The target is a WYL domain-containing protein from Pseudomonadota.

Target sequence: MSNGPVPTVFEAIVRKRCLRATYNRTDIMLAPHIIYTRHDDLFVDGVVLERDGKPPKELKLGTFKLAGLNGVGLTERNFDANPLFAANDPKYSDAALMAVEA

Starting nanobody, numbered sequentially along the chain: AVQLQASGGGFVQPGGSLRLSCAASGFILYGRNVGWFRQAPGKEREFVSAIVSRGNITYYADSVKGRFTISRDNSKNTVYLQMNSLRAEDTATYYCAAMFIIRGSSGGSPLTYYWGQGTQVTVSS

This is the structural model for those sequences.
Amino acid sequence: MSNGPVPTVFEAIVRKRCLRATYNRTDIMLAPHIIYTRHDDLFVDGVVLERDGKPPKELKLGTFKLAGLNGVGLTERNFDANPLFAANDPKYSDAALMAVEA
Amino acid sequence: AVQLQASGGGFVQPGGSLRLSCAASGFILYGRNVGWFRQAPGKEREFVSAIVSRGNITYYADSVKGRFTISRDNSKNTVYLQMNSLRAEDTATYYCAAMFIIRGSSGGSPLTYYWGQGTQVTVSS
């Protein structure tokens, strides 16, 4: 059975490379910081660096259901771990599959 | 002292097989996610395979799926990577990593990986 985009997300997290994807009909450039489970669904928390090719006014750590990310592709754009991400947040305890190293 | 030790690398002809081991000392691998990664000279480190604690679910990079098998033996505190049908492009230093929350006295403990020392795999005719 296919794992879908999970291996691509693992690669992006390990290499700290941004992903390009479509979410809610919007093209995003995503810096994925952690992939984890919640109620048997996979989620990615990350920072959106662009929406439809334009930078957002304010960087935020977003939560994305993996099943809602379409056309996931690894890009050549790097990112550094963002302070908005707190790896020790209790929401990730016992749920994390992979996260960026600081 | 906490240590991960990757071993089992070597020289092998194309089509050959190797089994890598990732053995932990100083902590228990049971209940932790463990991944294999590799890096060839002049290239970035890439994901190979992972085994997650929930249900022992496994993941494989597309380039190795069907040829590599990750497994866990909790009685030996070890994760294995069985590599079959090896190709020249599999030549790399292979690293294992275990995901770990380190608790400290001075604030929050980050989520991190303990990385083993690498083991060299060379596939050449």

All structures and binding changes described here are computed predictions, not experimental observations.

## Candidate 1: Thr112→Ala

The binder's Thr112, in the CDR3 loop, only grazes target Glu101. The bottom line on Thr112→Ala is no predicted change in binding. Alanine makes no steady contact, suggesting that threonine contributes little. The parent sequence, the best design so far, stays as it is.

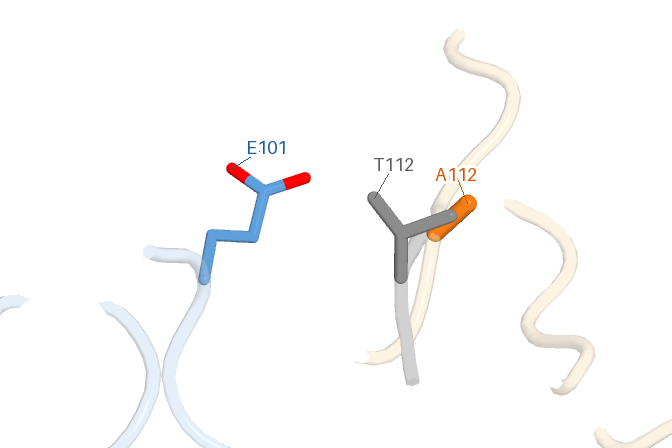
Thr112→Ala beside target Glu101, with the old side chain gray, the new one orange and the target blue. Throughout, dashed lines are the polar contacts of just the one model drawn; a bond that most other predictions lack is treated as absent in the text.

## Candidate 2: Asn33→Thr

In CDR1, Asn33 hydrogen-bonds to the backbone of target Ala96 and Leu97. Following Asn33→Thr, the target is predicted to be bound better than by the parent sequence. Threonine keeps the bond to Leu97 and also packs against it, a pairing of polar and nonpolar contact that probably explains the gain. The swap is carried forward.

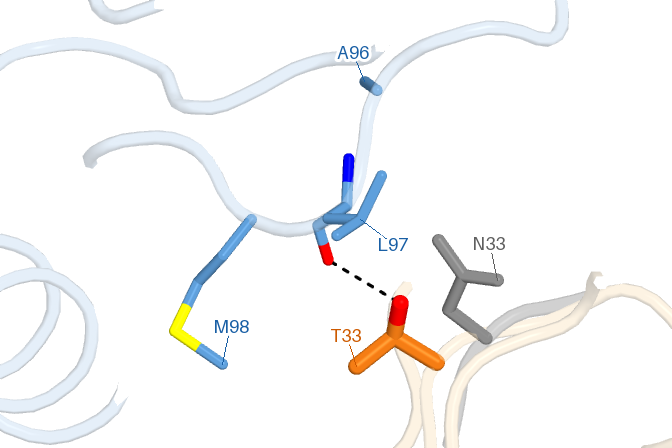
Asn33→Thr with target Ala96, Leu97 and Met98.

## Candidate 3: Gly108→Arg, Pro110→Ala, Tyr113→Leu

In CDR3, Gly108 has no steady partner, and Pro110 rests on target Ala87 and Asn88. Binder Tyr113 lies against target Met98 and Glu101 and hydrogen-bonds to the Ala99 backbone. With all three swaps, the binder is expected to be an essentially unchanged partner. Arg108 finds no lasting contact, while Ala110 and Leu113 only brush the target. The contacts do not explain why this thinner interface is tolerated. The parent sequence stays.

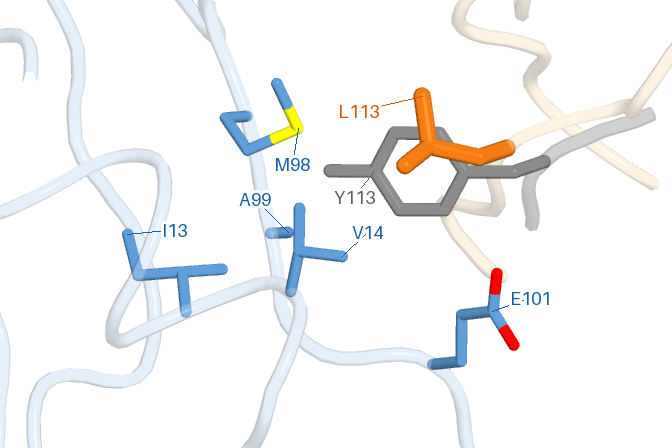
Tyr113→Leu with target Val14, Met98, Ala99 and Glu101.

## Candidate 4: Thr33→Val

Binder Thr33 both packs against target Leu97 and bonds to its backbone. The verdict on Thr33→Val is poorer predicted binding. Valine has nearly the same shape and retains the packing, but lacks the hydroxyl needed for the hydrogen bond. That bond therefore seems to matter, and threonine stays.

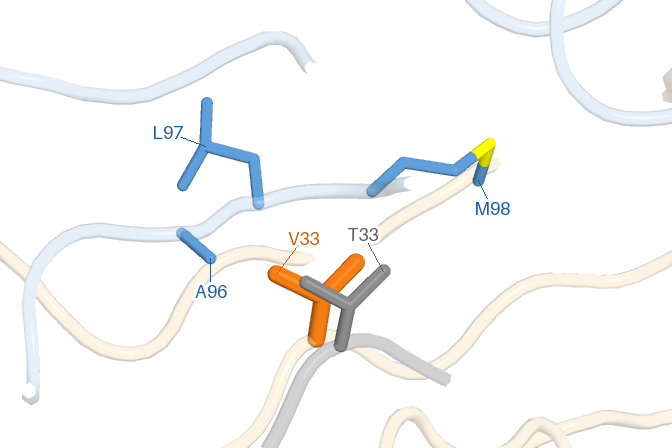
Thr33→Val with target Ala96, Leu97 and Met98.

## Candidate 5: Met99→Leu, Thr112→Ala, Tyr113→Leu

In CDR3, Met99 touches target Ala96 and Leu97, Thr112 now hydrogen-bonds to target Glu101, and Tyr113 engages target Met98, Ala99 and Glu101. Following these swaps, modelled binding is about as good as the parent's. Leu99 keeps methionine's partners, and Leu113 packs against target Val14, Met98 and Glu101. The hydrogen bonds from positions 112 and 113 disappear, perhaps offset by nonpolar contact. None of the swaps is kept.

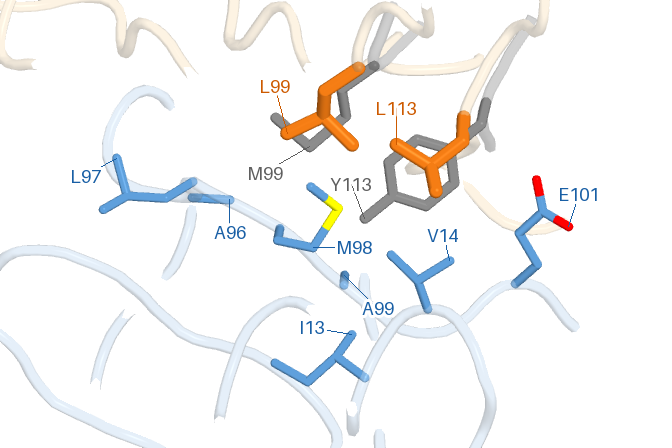
Tyr113→Leu and Met99→Leu with target Val14, Ala96, Leu97, Met98 and Glu101.

## Candidate 6: Ser109→Pro

Ser109 in CDR3 brushes the target's last residue, Ala102. If proline is engineered here, the binder is predicted to hold about as tightly as before. Proline makes no steady contact, and this loop apparently tolerates its restricted backbone. Serine stays.

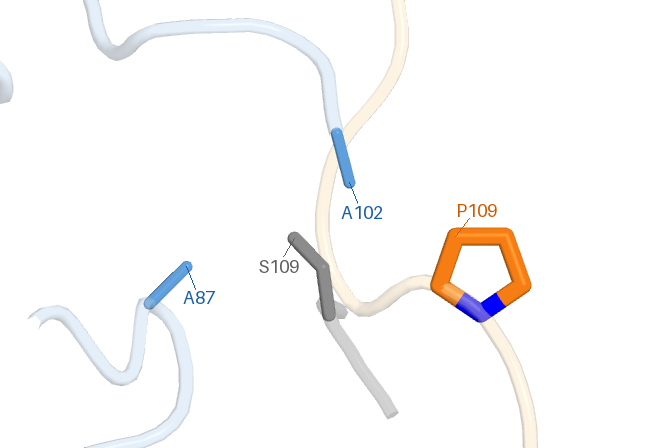
Ser109→Pro with target Ala87 and Ala102.

## Candidate 7: Gly108→Arg

Binder Gly108 has no lasting contact with the target. The bottom line on Gly108→Arg is that computed binding is unaffected. Arginine reaches target Pro83, while binder Phe47 loses contact with target Glu11. These changes may cancel, or both may be minor. Glycine stays.

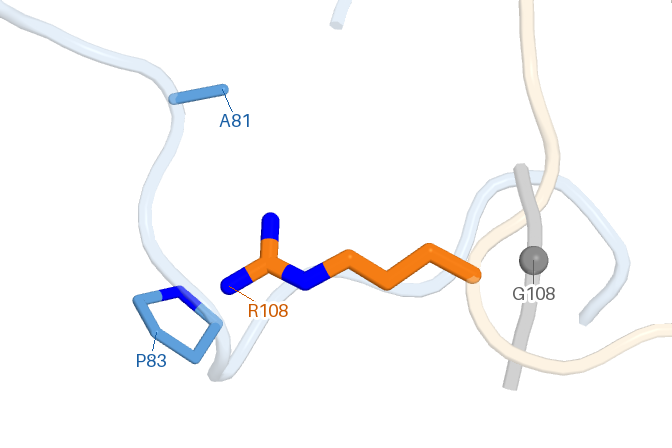
Gly108→Arg with target Ala81 and Pro83.

## Candidate 8: Ser109→Thr

Binder Ser109, in light contact with target Ala102, gains a methyl group. Following Ser109→Thr, the target is expected to be bound about as well as by the parent sequence. Threonine skims target Ala87 and Asn88, while binder Pro110 loses its packing on both, suggesting that this packing matters little in the present loop. The swap is dropped.

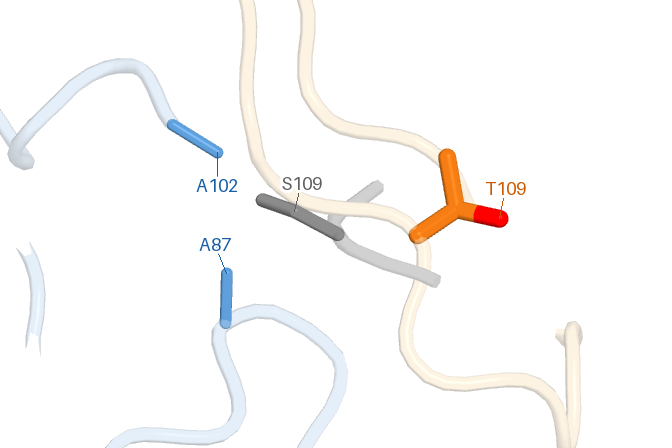
Ser109→Thr with target Ala87 and Ala102.

## Candidate 9: Tyr59→Ile

Tyr59 in CDR2 lies against target Asn3 and the helix residues Val6 and Phe10. If isoleucine replaces it, the binder is predicted to be a looser partner. The new side chain cannot be placed with confidence, so the reason is uncertain, but a smaller, branched residue may cover the helix less well than an aromatic ring. Tyrosine stays.

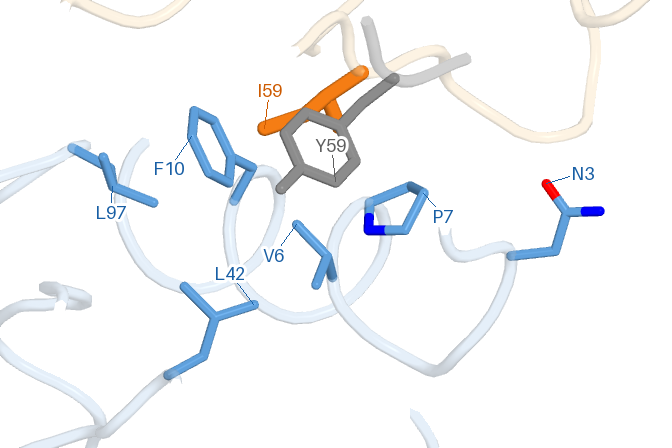
Tyr59→Ile with target Asn3, Val6, Pro7 and Phe10.

## Candidate 10: Thr112→Lys

Binder Thr112 hydrogen-bonds to target Glu101. The net result of Thr112→Lys is similar predicted binding. Despite its opposite charge, lysine only grazes the glutamate and forms no salt bridge. As with alanine, the threonine bond appears dispensable. The parent sequence stands.

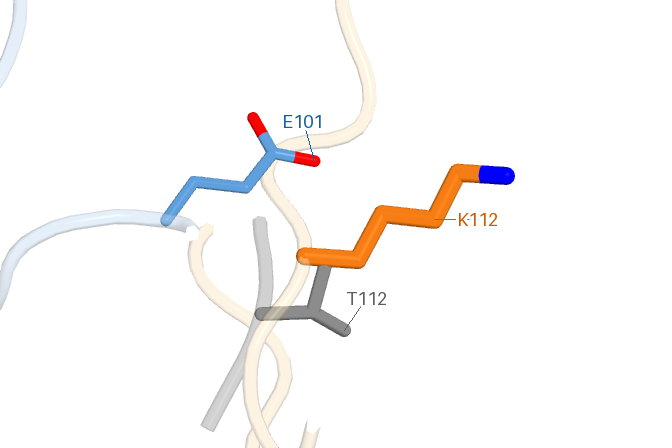
Thr112→Lys with target Glu101.

## Candidate 11: Gly31→Ile, Met99→Ile, Tyr113→Leu

Gly31 in CDR1 has no steady partner. Binder Met99 touches target Ala96 and Leu97, and binder Tyr113 engages target Met98, Ala99 and Glu101. Following the three swaps, predicted binding is better than the parent's.

Ile31 still makes no steady contact, Ile99 shifts onto target Met98, and Leu113 packs against target Glu101. Binder Arg32 gains a hydrogen bond to the backbone of target Ala96, although Pro110 loses its packing. The loops may sit better along this stretch of the target, but no single swap can be credited. All three are carried forward.

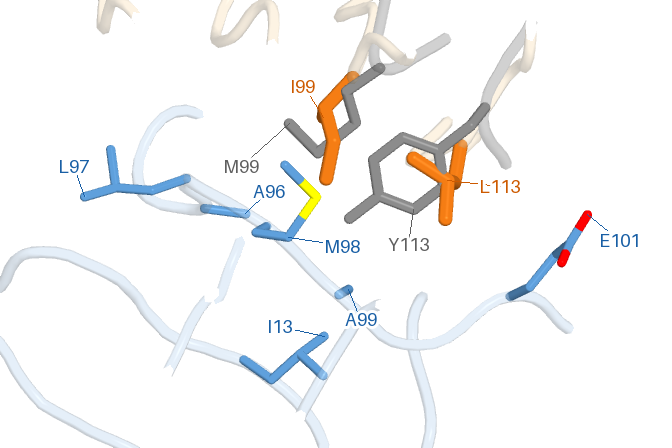
Tyr113→Leu and Met99→Ile with target Ala96, Leu97, Met98, Ala99 and Glu101.

## Candidate 12: Leu111→Val

Leu111 in CDR3 rests on target Ala87 and Ala96. If valine is engineered here, the binder is expected to be a tighter partner. Valine packs against target Ile34, Tyr92 and Ala96, and its backbone hydrogen-bonds to that of Ala87. Binder Pro110 regains its packing and the Tyr60 backbone bonds to target Asn3, while Leu113 leaves target Glu101. The shorter side chain probably lets the loop settle closer. Val111 joins the parent sequence.

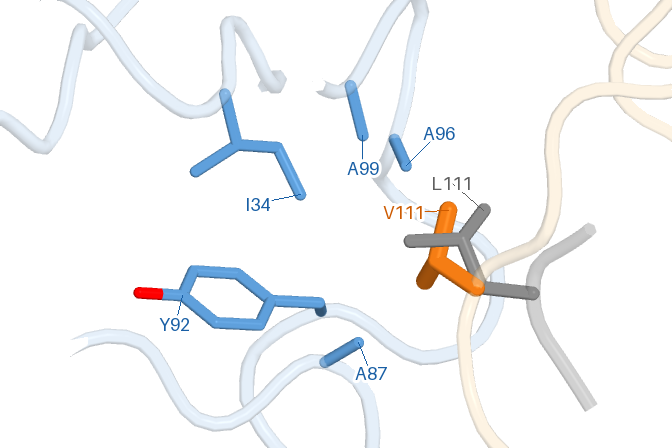
Leu111→Val with target Ile34, Ala87, Tyr92 and Ala96.

## Candidate 13: Ile99→Leu, Gly108→Arg, Pro110→Ala

In CDR3, Ile99 touches target Met98, Gly108 skims target Asn88, Pro90 and Ser93, and Pro110 rests on target Ala87 and Asn88. The bottom line on these swaps is poorer modelled binding.

Leu99 spreads across target Ala96 through Ala99, and Arg108 bonds to the target's Asn88 backbone and touches Pro90. However, Ala110 keeps only Asn88. Binder Val111 and Thr33 stop packing against target Ile34 and Leu97 respectively, and Tyr60 loses its bond. These losses may outweigh the new contacts, and the swaps are dropped.

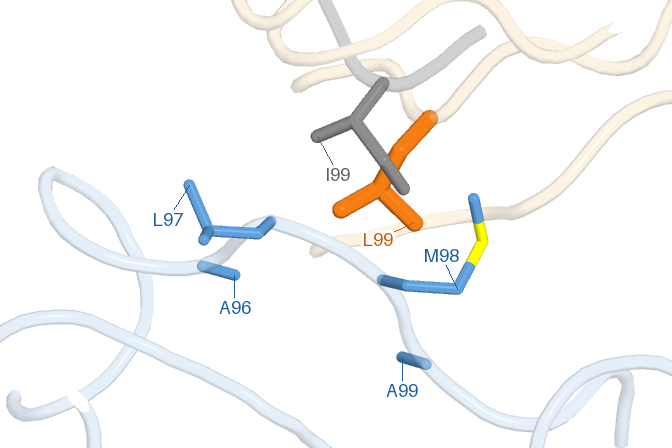
Ile99→Leu with target Ala96, Leu97, Met98 and Ala99.

## Candidate 14: Ser109→Pro

Binder Ser109 now lightly touches target Ala87 and Asn88. Following Ser109→Pro, the target is predicted to be bound worse than by the parent sequence. Proline skims target Asn88 and Ser93, and binder Arg32 gains a bond to the backbone of target Asp94, but Val111 loses target Ile34. The rigidity tolerated in candidate 6 may now disturb valine's fit. Serine stays.

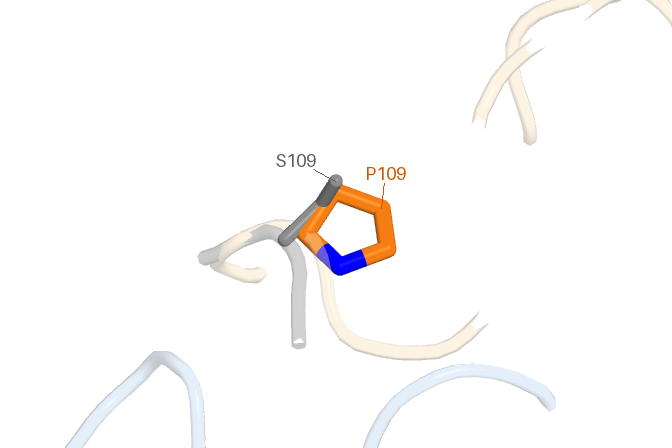
Ser109→Pro, with no target residue near enough to be drawn.

## Candidate 15: Pro110→Ala

Binder Pro110 rests on target Ala87 and Asn88. If Pro110→Ala is introduced alone, the binder is computed to be a looser partner. Alanine retains only Asn88, and binder Val111, Leu113 and Tyr59 lose target Ile34, Met98 and Pro7 respectively. Proline plausibly holds the loop in a shape that seats Val111, a residue absent when candidate 3 tolerates this swap. Proline stays.

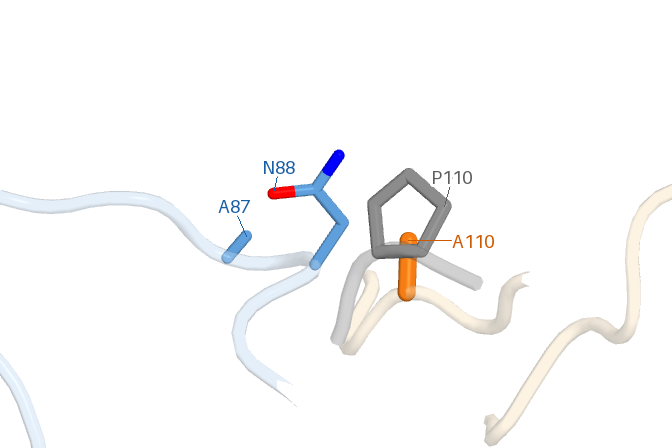
Pro110→Ala with target Ala87 and Asn88.

## Candidate 16: Phe100→Val, Ile101→Arg, Gly104→Asp

In CDR3, Phe100 and Gly104 lack steady contacts, while Ile101 lies against target Asp94. The verdict on these swaps is essentially unchanged predicted binding. Arg101 forms a salt bridge with Asp94, and the other two positions remain unengaged. The bridge may only repay the cost of stripping water from its charges. The parent sequence stands.

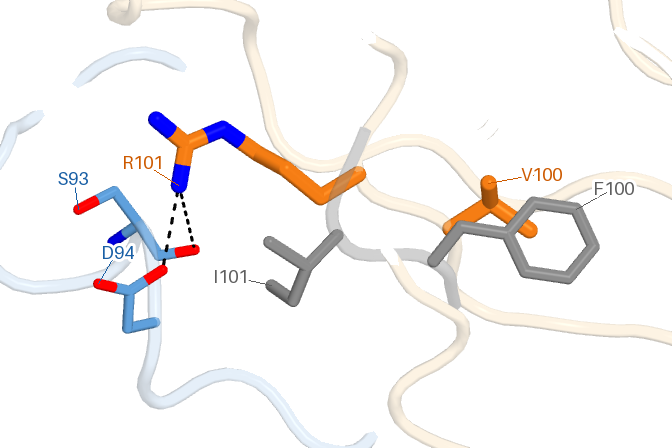
Ile101→Arg and Phe100→Val with target Ser93 and Asp94.

## What the target wants from a binder

The best design is candidate 12, which carries Gly31→Ile, Asn33→Thr, Met99→Ile, Leu111→Val and Tyr113→Leu. It is predicted to bind far better than the starting nanobody, with a confidently modelled interface.

Final sequence: AVQLQASGGGFVQPGGSLRLSCAASGFILYIRTVGWFRQAPGKEREFVSAIVSRGNITYYADSVKGRFTISRDNSKNTVYLQMNSLRAEDTATYYCAAIFIIRGSSGGSPVTLYWGQGTQVTVSS

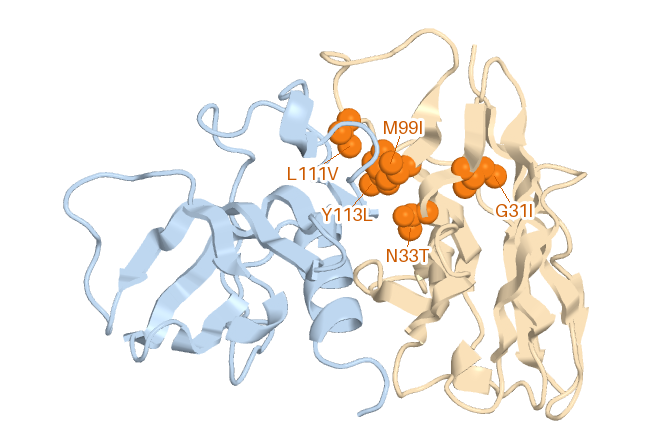
The final complex, with the target pale blue, the binder pale orange and the changed side chains as orange spheres.

The predictions favor threonine at binder position 33, where it both packs against target Leu97 and bonds to its backbone. They also favor a compact nonpolar valine at 111, seated against target Ile34, Tyr92 and Ala96 and preceded by Ser109 and Pro110. The binder's aliphatic Ile99 and Leu113 meet target Met98, though their benefit appears only as a group with Ile31.

On the target's first helix, aromatic Tyr59 is preferred to isoleucine. Binder Phe37, Phe47 and Trp115 also cover this helix, and Glu44 pairs with target Arg15 and Arg17, but these positions are untested.

The predictions argue against removing the hydroxyl at 33 or the ring at 59, and against loop changes that pull Val111 away from target Ile34. Adding positive charge at binder positions 101, 108 or 112 brings no predicted gain in the combinations tried.